We begin with a 64-residue minibinder that lays its second helix against the target, a response regulator receiver domain-containing protein from Hyphomicrobiales, with support from its first helix and two strands.

The target sequence: MRILVVEDDPLIREFVVDALREEGHQVIHAADGEEALAWCKRKVAEVLVTDVKLPGKIDGWQIAEQCREHDPRLPVIYATGFSPVTPRPVAGSLVLQKPYHPDQVVAAIREMTGRKR

The starting design: MRVASYEELREALDAIRNAPPGERRVVVYREGGEERERVYEAGSESFDQLYLLVQAKEERRRRR

A model of the two together, with the target as the first chain:
Amino acid sequence: MRILVVEDDPLIREFVVDALREEGHQVIHAADGEEALAWCKRKVAEVLVTDVKLPGKIDGWQIAEQCREHDPRLPVIYATGFSPVTPRPVAGSLVLQKPYHPDQVVAAIREMTGRKR
Amino acid sequence: MRVASYEELREALDAIRNAPPGERRVVVYREGGEERERVYEAGSESFDQLYLLVQAKEERRRRR
Repeated sequence: MRILVVEDDPLIREFVVDALREEGHQVIHAADGEEALAWCKRKVAEVLVTDVKLPGKIDGWQIAEQCREHDPRLPVIYATGFSPVTPRPVAGSLVLQKPYHPDQVVAAIREMTGRKR
Repeated sequence: MRVASYEELREALDAIRNAPPGERRVVVYREGGEERERVYEAGSESFDQLYLLVQAKEERRRRR
């Protein structure tokens, strides 16, 4: 699958991307919401994996909502910690509590995309 | 704390894990041939997340 990973911490991002690539996924990554939305407009991502809290004005809730405007069935996996913002996950998404194990992400992708083929 | 390898990163993260909660440590690493800095706080979400990801990678390496 082509996975868009949105994570601002470069070390965290490296290890998440590595874990997904080891499972045979193609991984595109973004460090903030502006970069993530640019990828979504191109409709190249088949799964979105995003932190909720990100630098700048755009959080993971907004990223998922706007990406779904371009691809209404886009599978979405959020990674969330403690946040003052009220959660508003898109329909059919999965929310992982930080700290998450990368196997949880791999399994979530398999569940959300492997139901049909 | 300068890290030039995966092993040095593991050692640095172990040291931060054993530091008093709230203590901040600077990890200096290389990305694309440039030195970069990232501050981690013992007990923080970002530290706990990175630590778990590194432990998970170590487990995958040992299973090989």

Every structure and binding effect here is predicted by computation, not measured in a laboratory.

From that second helix, Leu50 and Leu53 cover a nonpolar patch formed by the target's Leu11, Ile12, Phe15 and Val16. The same helix runs past the target's loop from Lys98 to His101, while the binder's strands meet the target around Asp9 and Pro10. Each candidate makes one or more swaps in the running best, initially this design.

The first swap is K57Q. Binder Lys57, on the second helix, rests against target Phe15 and forms salt bridges with Asp18 and Glu22. Carrying K57Q, the binder forms a predicted interaction weaker than that of the running best. Glutamine keeps the Phe15 contact and hydrogen-bonds to Asp18, and binder Arg61 picks up Glu22, but a neutral amide probably suits this acidic patch less well.

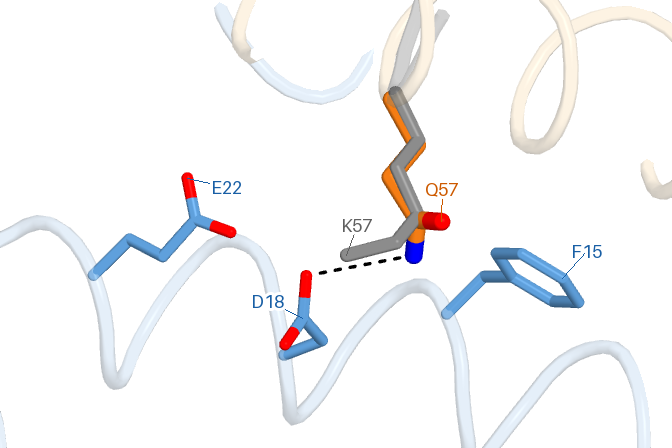
K57Q with target Phe15, Asp18 and Glu22, showing the old side chain in gray, the new in orange and target residues in blue. Each close-up shows one of several predicted models, with close polar atoms joined by dashes; the text counts only contacts that most of the models share.

Next come I16Y, L52I, V54L and Q55E. On the second helix, Leu52 touches target Pro99, Tyr100 and His101, and Val54 touches target Phe15; the others have no lasting contact. Introduced into the running best, these swaps produce a large predicted loss in binding. Ile52 gives up target Tyr100, while Leu54 stays on Phe15. Added bulk may disturb the fit, though no single swap can be blamed.

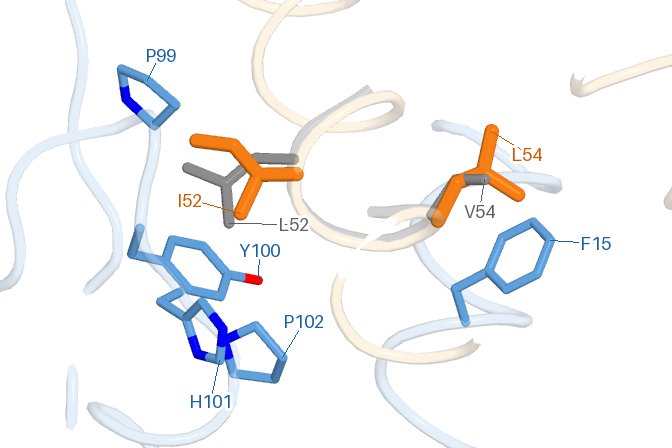
L52I and V54L with target Phe15 and Pro99 through Pro102.

A56K lengthens a small second-helix residue nestled against target His101 and Pro102. The modelled complex is likely far looser than with the running best. Lysine adds a hydrogen bond to His101, but binder Glu45 and Arg60 lose their salt bridges to target Lys98 and Asp18. Perhaps the long side chain shifts the helix.

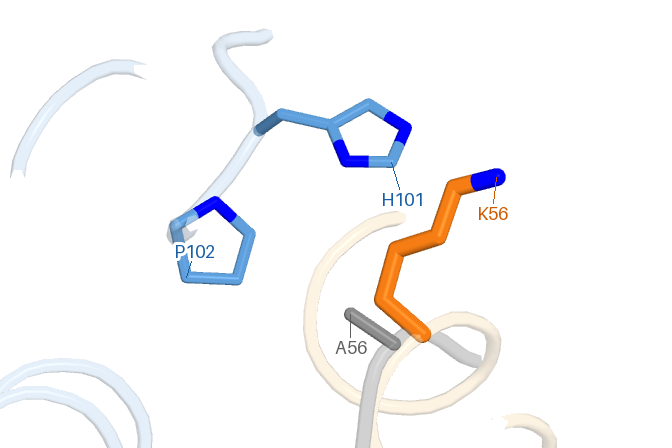
A56K beside target His101 and Pro102.

Now consider V27S, E31N and L50V. On the second strand, Val27 grazes target Leu11 and Glu31 pairs with target Arg13, while Leu50 covers target Leu11, Ile12 and Phe15. With these swaps in place, the target is predicted to be engaged far worse than by the running best. Ser27 and Asn31 hold no contact, and Val50 falls short of Phe15. Thinner packing and the lost Arg13 pairing may both contribute.

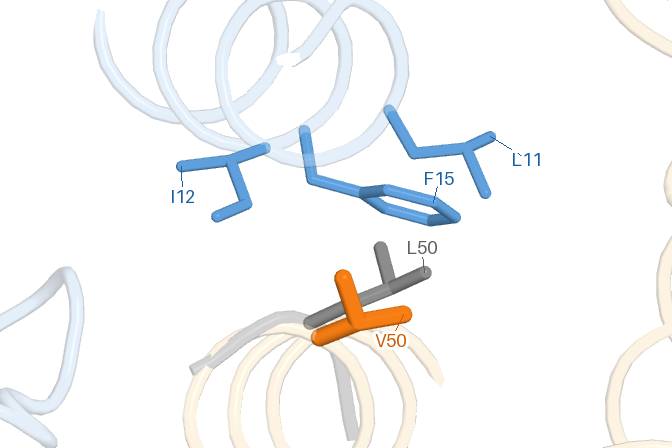
L50V with target Leu11, Ile12 and Phe15.

Y29F removes the hydroxyl from a second-strand ring lying against target Pro10 and Leu11. Against the target, this variant is predicted to perform better than the running best, and we carry it forward. Phenylalanine touches the same residues, so the contacts do not explain the gain; possibly these nonpolar neighbours prefer a ring with no polar group to bury.

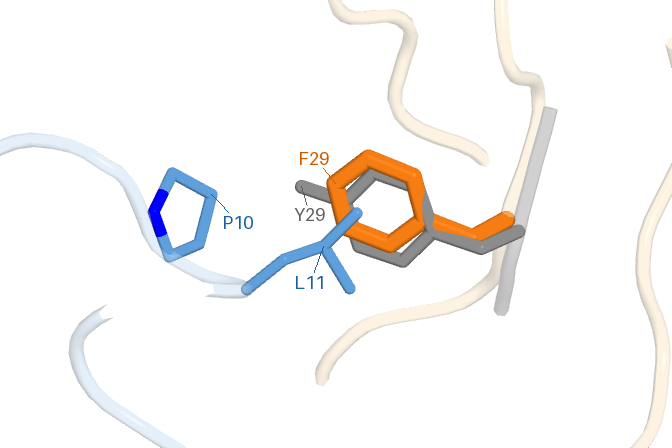
Y29F beside target Pro10 and Leu11.

On the first helix, L9Y replaces a leucine touching target Phe15. Carrying L9Y, the binder forms a computed interaction far weaker than that of the running best. Tyrosine contacts target Leu11 instead, suggesting that its larger ring cannot fit where leucine sits beside Phe15.

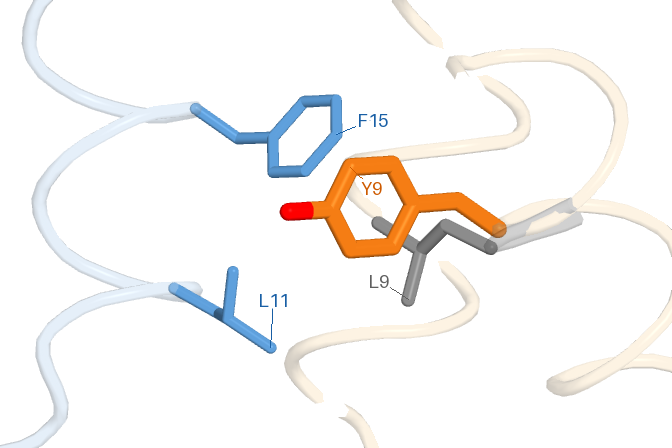
L9Y with target Leu11 and Phe15.

The next candidate combines Y6F, E34R and L52I. Tyr6, on the first helix, touches target Phe15; Glu34, on the third strand, has no stable contact; Leu52 meets target Pro99 through His101. Together, the swaps produce a predicted gain in binding and join the running best. Phe6 keeps Phe15, Arg34 stays clear of the target, and Ile52 again drops Tyr100. These contacts leave the gain unexplained, but L52I is evidently tolerated in this company.

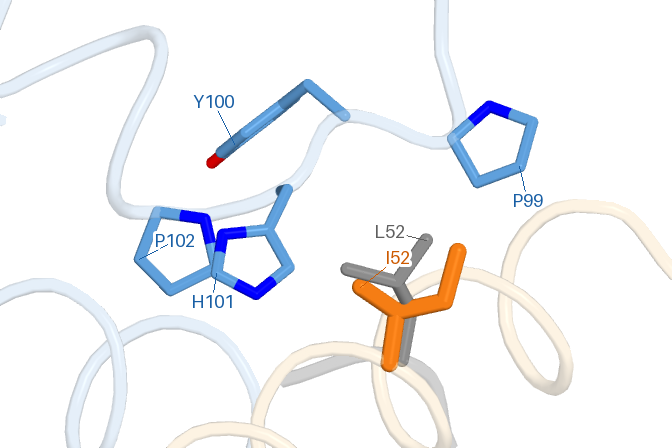
L52I with target Pro99, Tyr100, His101 and Pro102.

Then we have E31K, V39E and K57Q. Glu31 pairs with target Arg13, third-strand Val39 has no regular partner, and Lys57 here meets target Phe15 and Asp18. The modelled complex is likely looser than with the running best. Lys31 only brushes target Glu14, and Gln57 retains just Phe15. Target Asp18 loses its salt bridges to binder positions 57 and 60, a plausible cost given the result of K57Q alone.

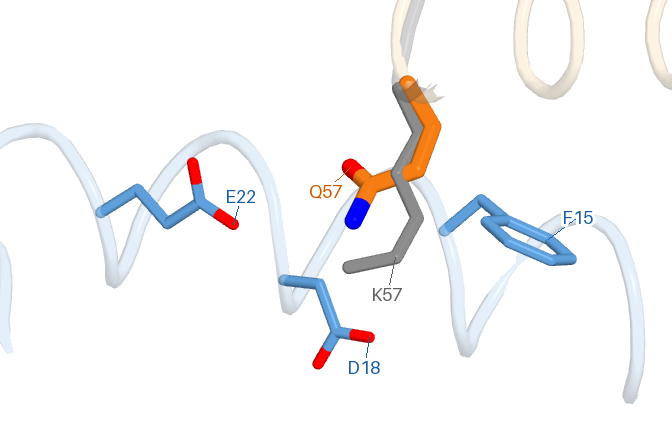
K57Q beside target Phe15, Asp18 and Glu22.

E11R, E31K, R36L and R38N arrive together. Glu31 still pairs with target Arg13, and third-strand Arg38 bridges to target Asp8 and Asp9 while touching Pro10. Binder Glu11 and Arg36 make no lasting contact. With these swaps in place, the target is predicted to be engaged better, and this becomes the running best. Lys31 forms a salt bridge with target Glu14, Leu36 lies across target Pro10, Leu11 and Glu14, and Asn38 hydrogen-bonds to target Asp9; Arg11 remains off the interface. New nonpolar packing and well-matched polar partners probably help, though their shares cannot be separated.

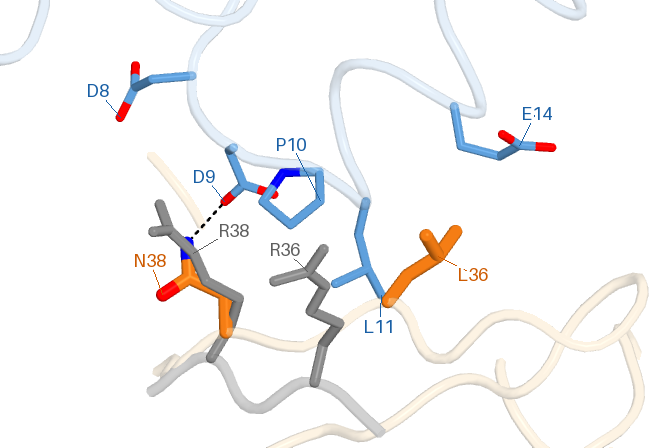
R38N and R36L with target Asp8, Asp9, Pro10, Leu11 and Glu14.

Now take L36Q, L53G and K57L. Leu36 holds the patch just described, Leu53 sits among target Ile12, Phe15, Val16 and Pro102, and Lys57 bridges to target Asp18 and Glu22. This variant is predicted to perform far worse than the running best. Gln36 keeps only target Pro10, Gly53 hardly reaches the target, and Leu57 cannot form salt bridges. Among these losses, glycine probably leaves a central cavity and may also destabilize the helix.

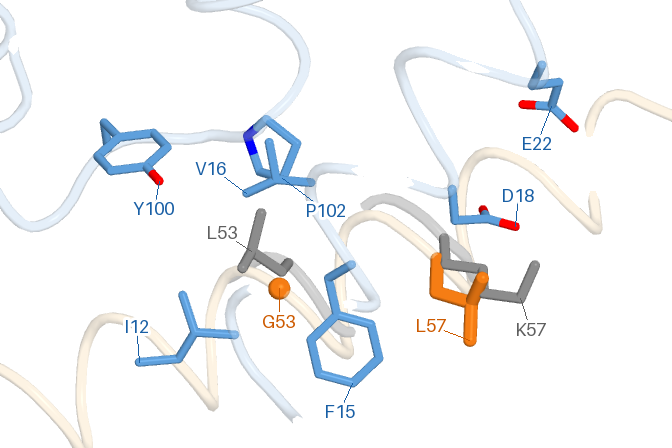
L53G and K57L with target Ile12, Phe15, Val16, Asp18, Glu22 and Pro102.

Another candidate brings F6S, E45W, D48L and E59Q. Phe6 touches target Phe15; along the second helix, Glu45 pairs with target Lys98, Asp48 touches target Pro99, and Glu59 skims target His101. Carrying these swaps, the binder forms a predicted interaction weaker than that of the running best. Trp45 lies against Lys98 and Pro99 without a salt bridge, Ser6 and Leu48 keep their partners, and Gln59 loses touch. Serine may cover Phe15 less well than a ring does, but the cause is not isolated.

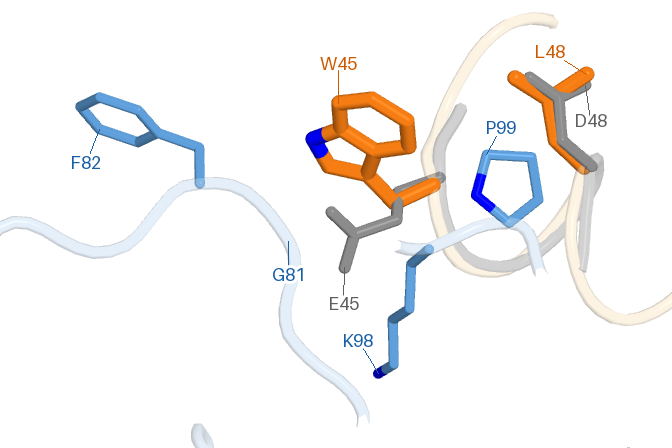
E45W and D48L with target Gly81, Phe82, Lys98 and Pro99.

N38Y, E45K and R60M alter polar contacts: Asn38 with target Asp9, Glu45 with target Lys98, and Arg60 with target Asp18 and Glu22. Introduced into the running best, they produce a large computed loss in binding. Tyr38 moves onto target Pro10 and Leu11, Lys45 hydrogen-bonds to the backbone of Lys98, and Met60 merely grazes Glu22. The new contacts apparently cannot repay the lost salt bridges and the bond to Asp9.

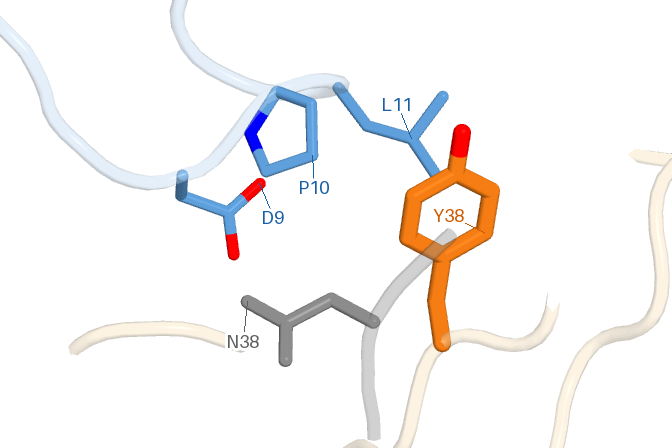
N38Y with target Asp9, Pro10 and Leu11.

D48K, V54I and R60D all lie on the second helix, where Asp48 meets target Pro99, Val54 meets target Phe15, and Arg60 reaches target Asp18, Ala19 and Glu22. The modelled complex is likely looser than with the running best. Lys48 and Ile54 keep their partners, but Asp60 disengages and binder Leu50 slips off Phe15. An acid near the target's acidic patch is a likely contributor.

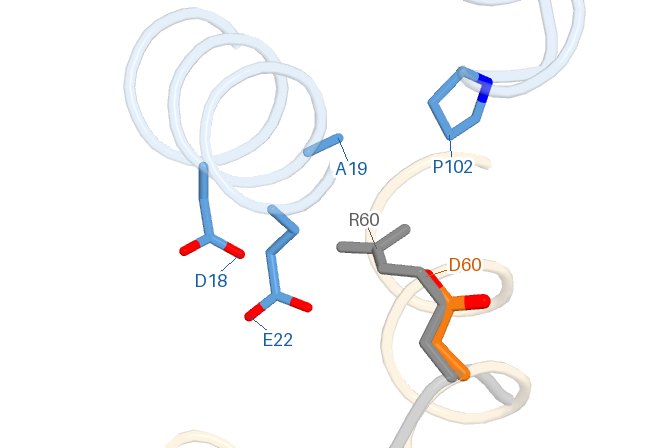
R60D with target Asp18, Ala19, Glu22 and Pro102.

We turn to I16L, R24K, L36F and K57Q. Binder Ile16 and Arg24 lie off the interface, Leu36 covers target Pro10, Leu11 and Glu14, and Lys57 pairs with target Asp18 and Glu22. With these swaps in place, the target is predicted to be engaged far worse than by the running best. Phe36 keeps the same neighbours, Gln57 substitutes hydrogen bonds for salt bridges, and binder Arg60 loses Asp18. The missing charge probably matters again, although the other swaps may add to the cost.

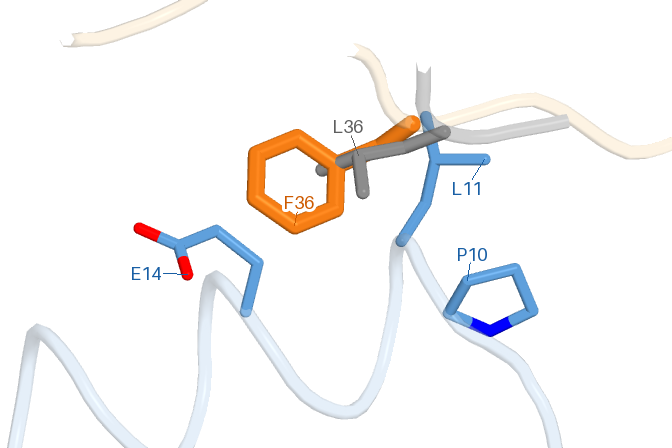
L36F beside target Pro10, Leu11 and Glu14.

L50Q changes only the leucine that covers target Leu11, Ile12 and Phe15. Against the target, this variant is predicted to perform far worse than the running best. Glutamine keeps Leu11 and Ile12, even hydrogen-bonding to the latter's backbone, but loses Phe15. That bond probably cannot pay for burying an amide in a nonpolar patch.

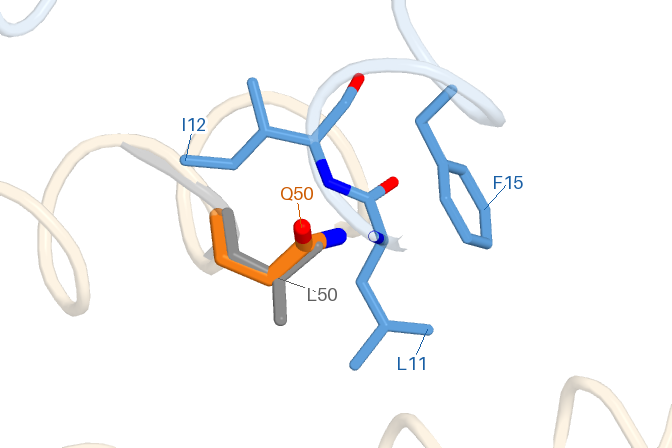
L50Q with target Leu11, Ile12 and Phe15.

Next are Y40W, D48M and V54L. Third-strand Tyr40 hydrogen-bonds to target Asp9 and touches Leu11, while Asp48 and Val54 meet target Pro99 and Phe15. Carrying these swaps, the binder forms a computed interaction far weaker than that of the running best. Met48 and Leu54 keep their partners, but Trp40 leaves Asp9 and rests on target Leu11 and Ile12. Losing the tyrosine hydroxyl may matter, as may crowding from Leu54.

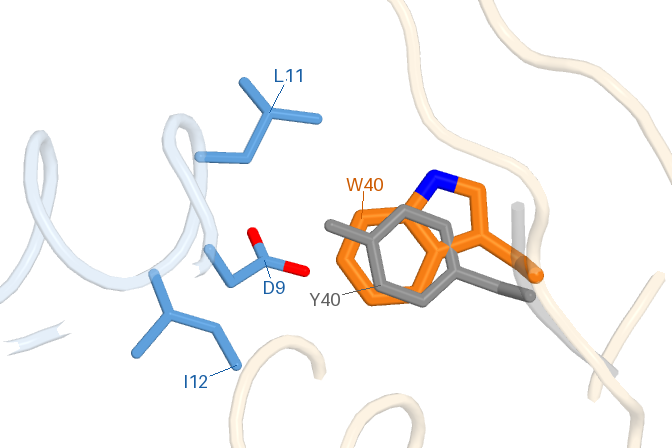
Y40W with target Asp9, Leu11 and Ile12.

Consider K31E, E37R and V54L. Lys31 pairs with target Glu14, third-strand Glu37 skims target Pro10 and Leu11, and Val54 touches target Phe15. Introduced into the running best, these swaps produce a large predicted loss in binding. Arg37 and Leu54 keep similar contacts, but Glu31 now sits close to the like-charged Glu14. Repulsion is a plausible cause, though V54L again accompanies a steep drop.

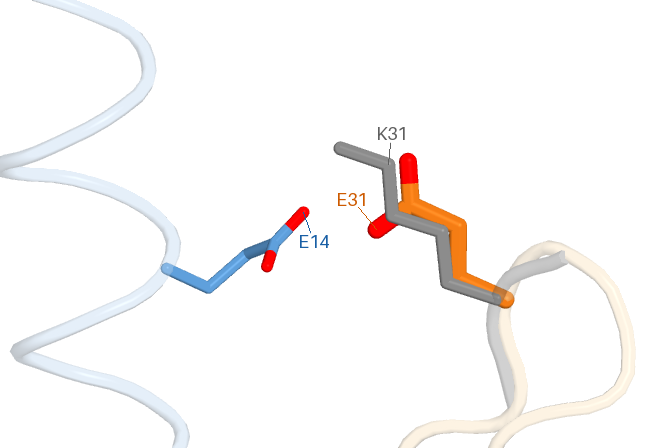
K31E beside target Glu14.

E45M replaces the second-helix glutamate that forms a salt bridge with target Lys98. The modelled complex is likely about as tight as with the running best, which stays unchanged. Methionine lies against target Lys98 and Pro99, so either that packing compensates or the salt bridge contributes little.

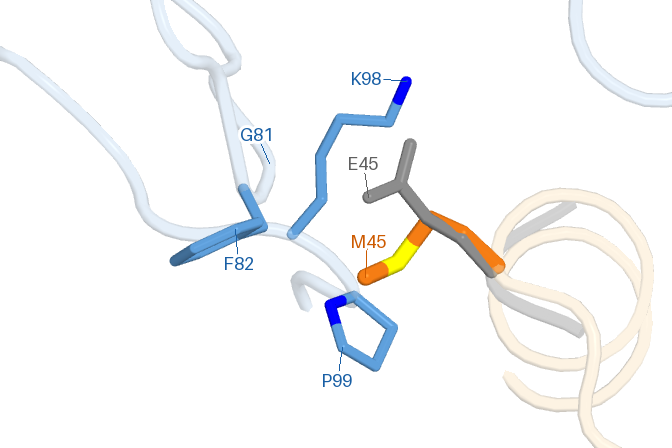
E45M with target Gly81, Phe82, Lys98 and Pro99.

The best design overall therefore carries Y6F, E11R, Y29F, E31K, E34R, R36L, R38N and L52I. It is predicted to bind far better than the starting design, with a confidently modelled interface.

Its sequence: MRVASFEELRRALDAIRNAPPGERRVVVFRKGGRELENVYEAGSESFDQLYILVQAKEERRRRR

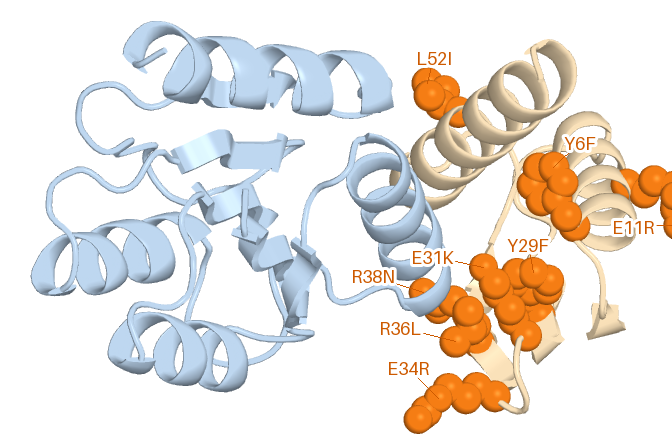
The whole final complex, with the target pale blue, the binder pale orange and side chains that differ from the start as orange spheres.

So what does this target want? At the centre, the predictions favor closely fitted nonpolar side chains: binder Leu50 and Leu53 over the patch around target Phe15, surrounded by binder Phe6, Leu9, Phe29 and Val54. Single swaps support leucine over glutamine at 50, leucine over tyrosine at 9, and phenylalanine over tyrosine at 29. Binder Leu36 extends this surface toward target Pro10. Along the target's Pro99 to Pro102 stretch, the binder keeps Ile52, a small Ala56, and the untested Gln49, which hydrogen-bonds to the backbone of target Tyr100.

Around the rim, the predictions favor partners for the target's acids: positive Lys57 and Arg60 for target Asp18 and Glu22, Lys31 for target Glu14, and the hydrogen-bond donors Asn38 and Tyr40 for target Asp9. Of these, only position 57 is tested alone. Binder position 45 accepts either glutamate or methionine. The predictions argue against shrinking the central leucines or making them polar, adding bulk at 9, 56 and possibly 54, and removing or reversing the positive charges that face the target's acids.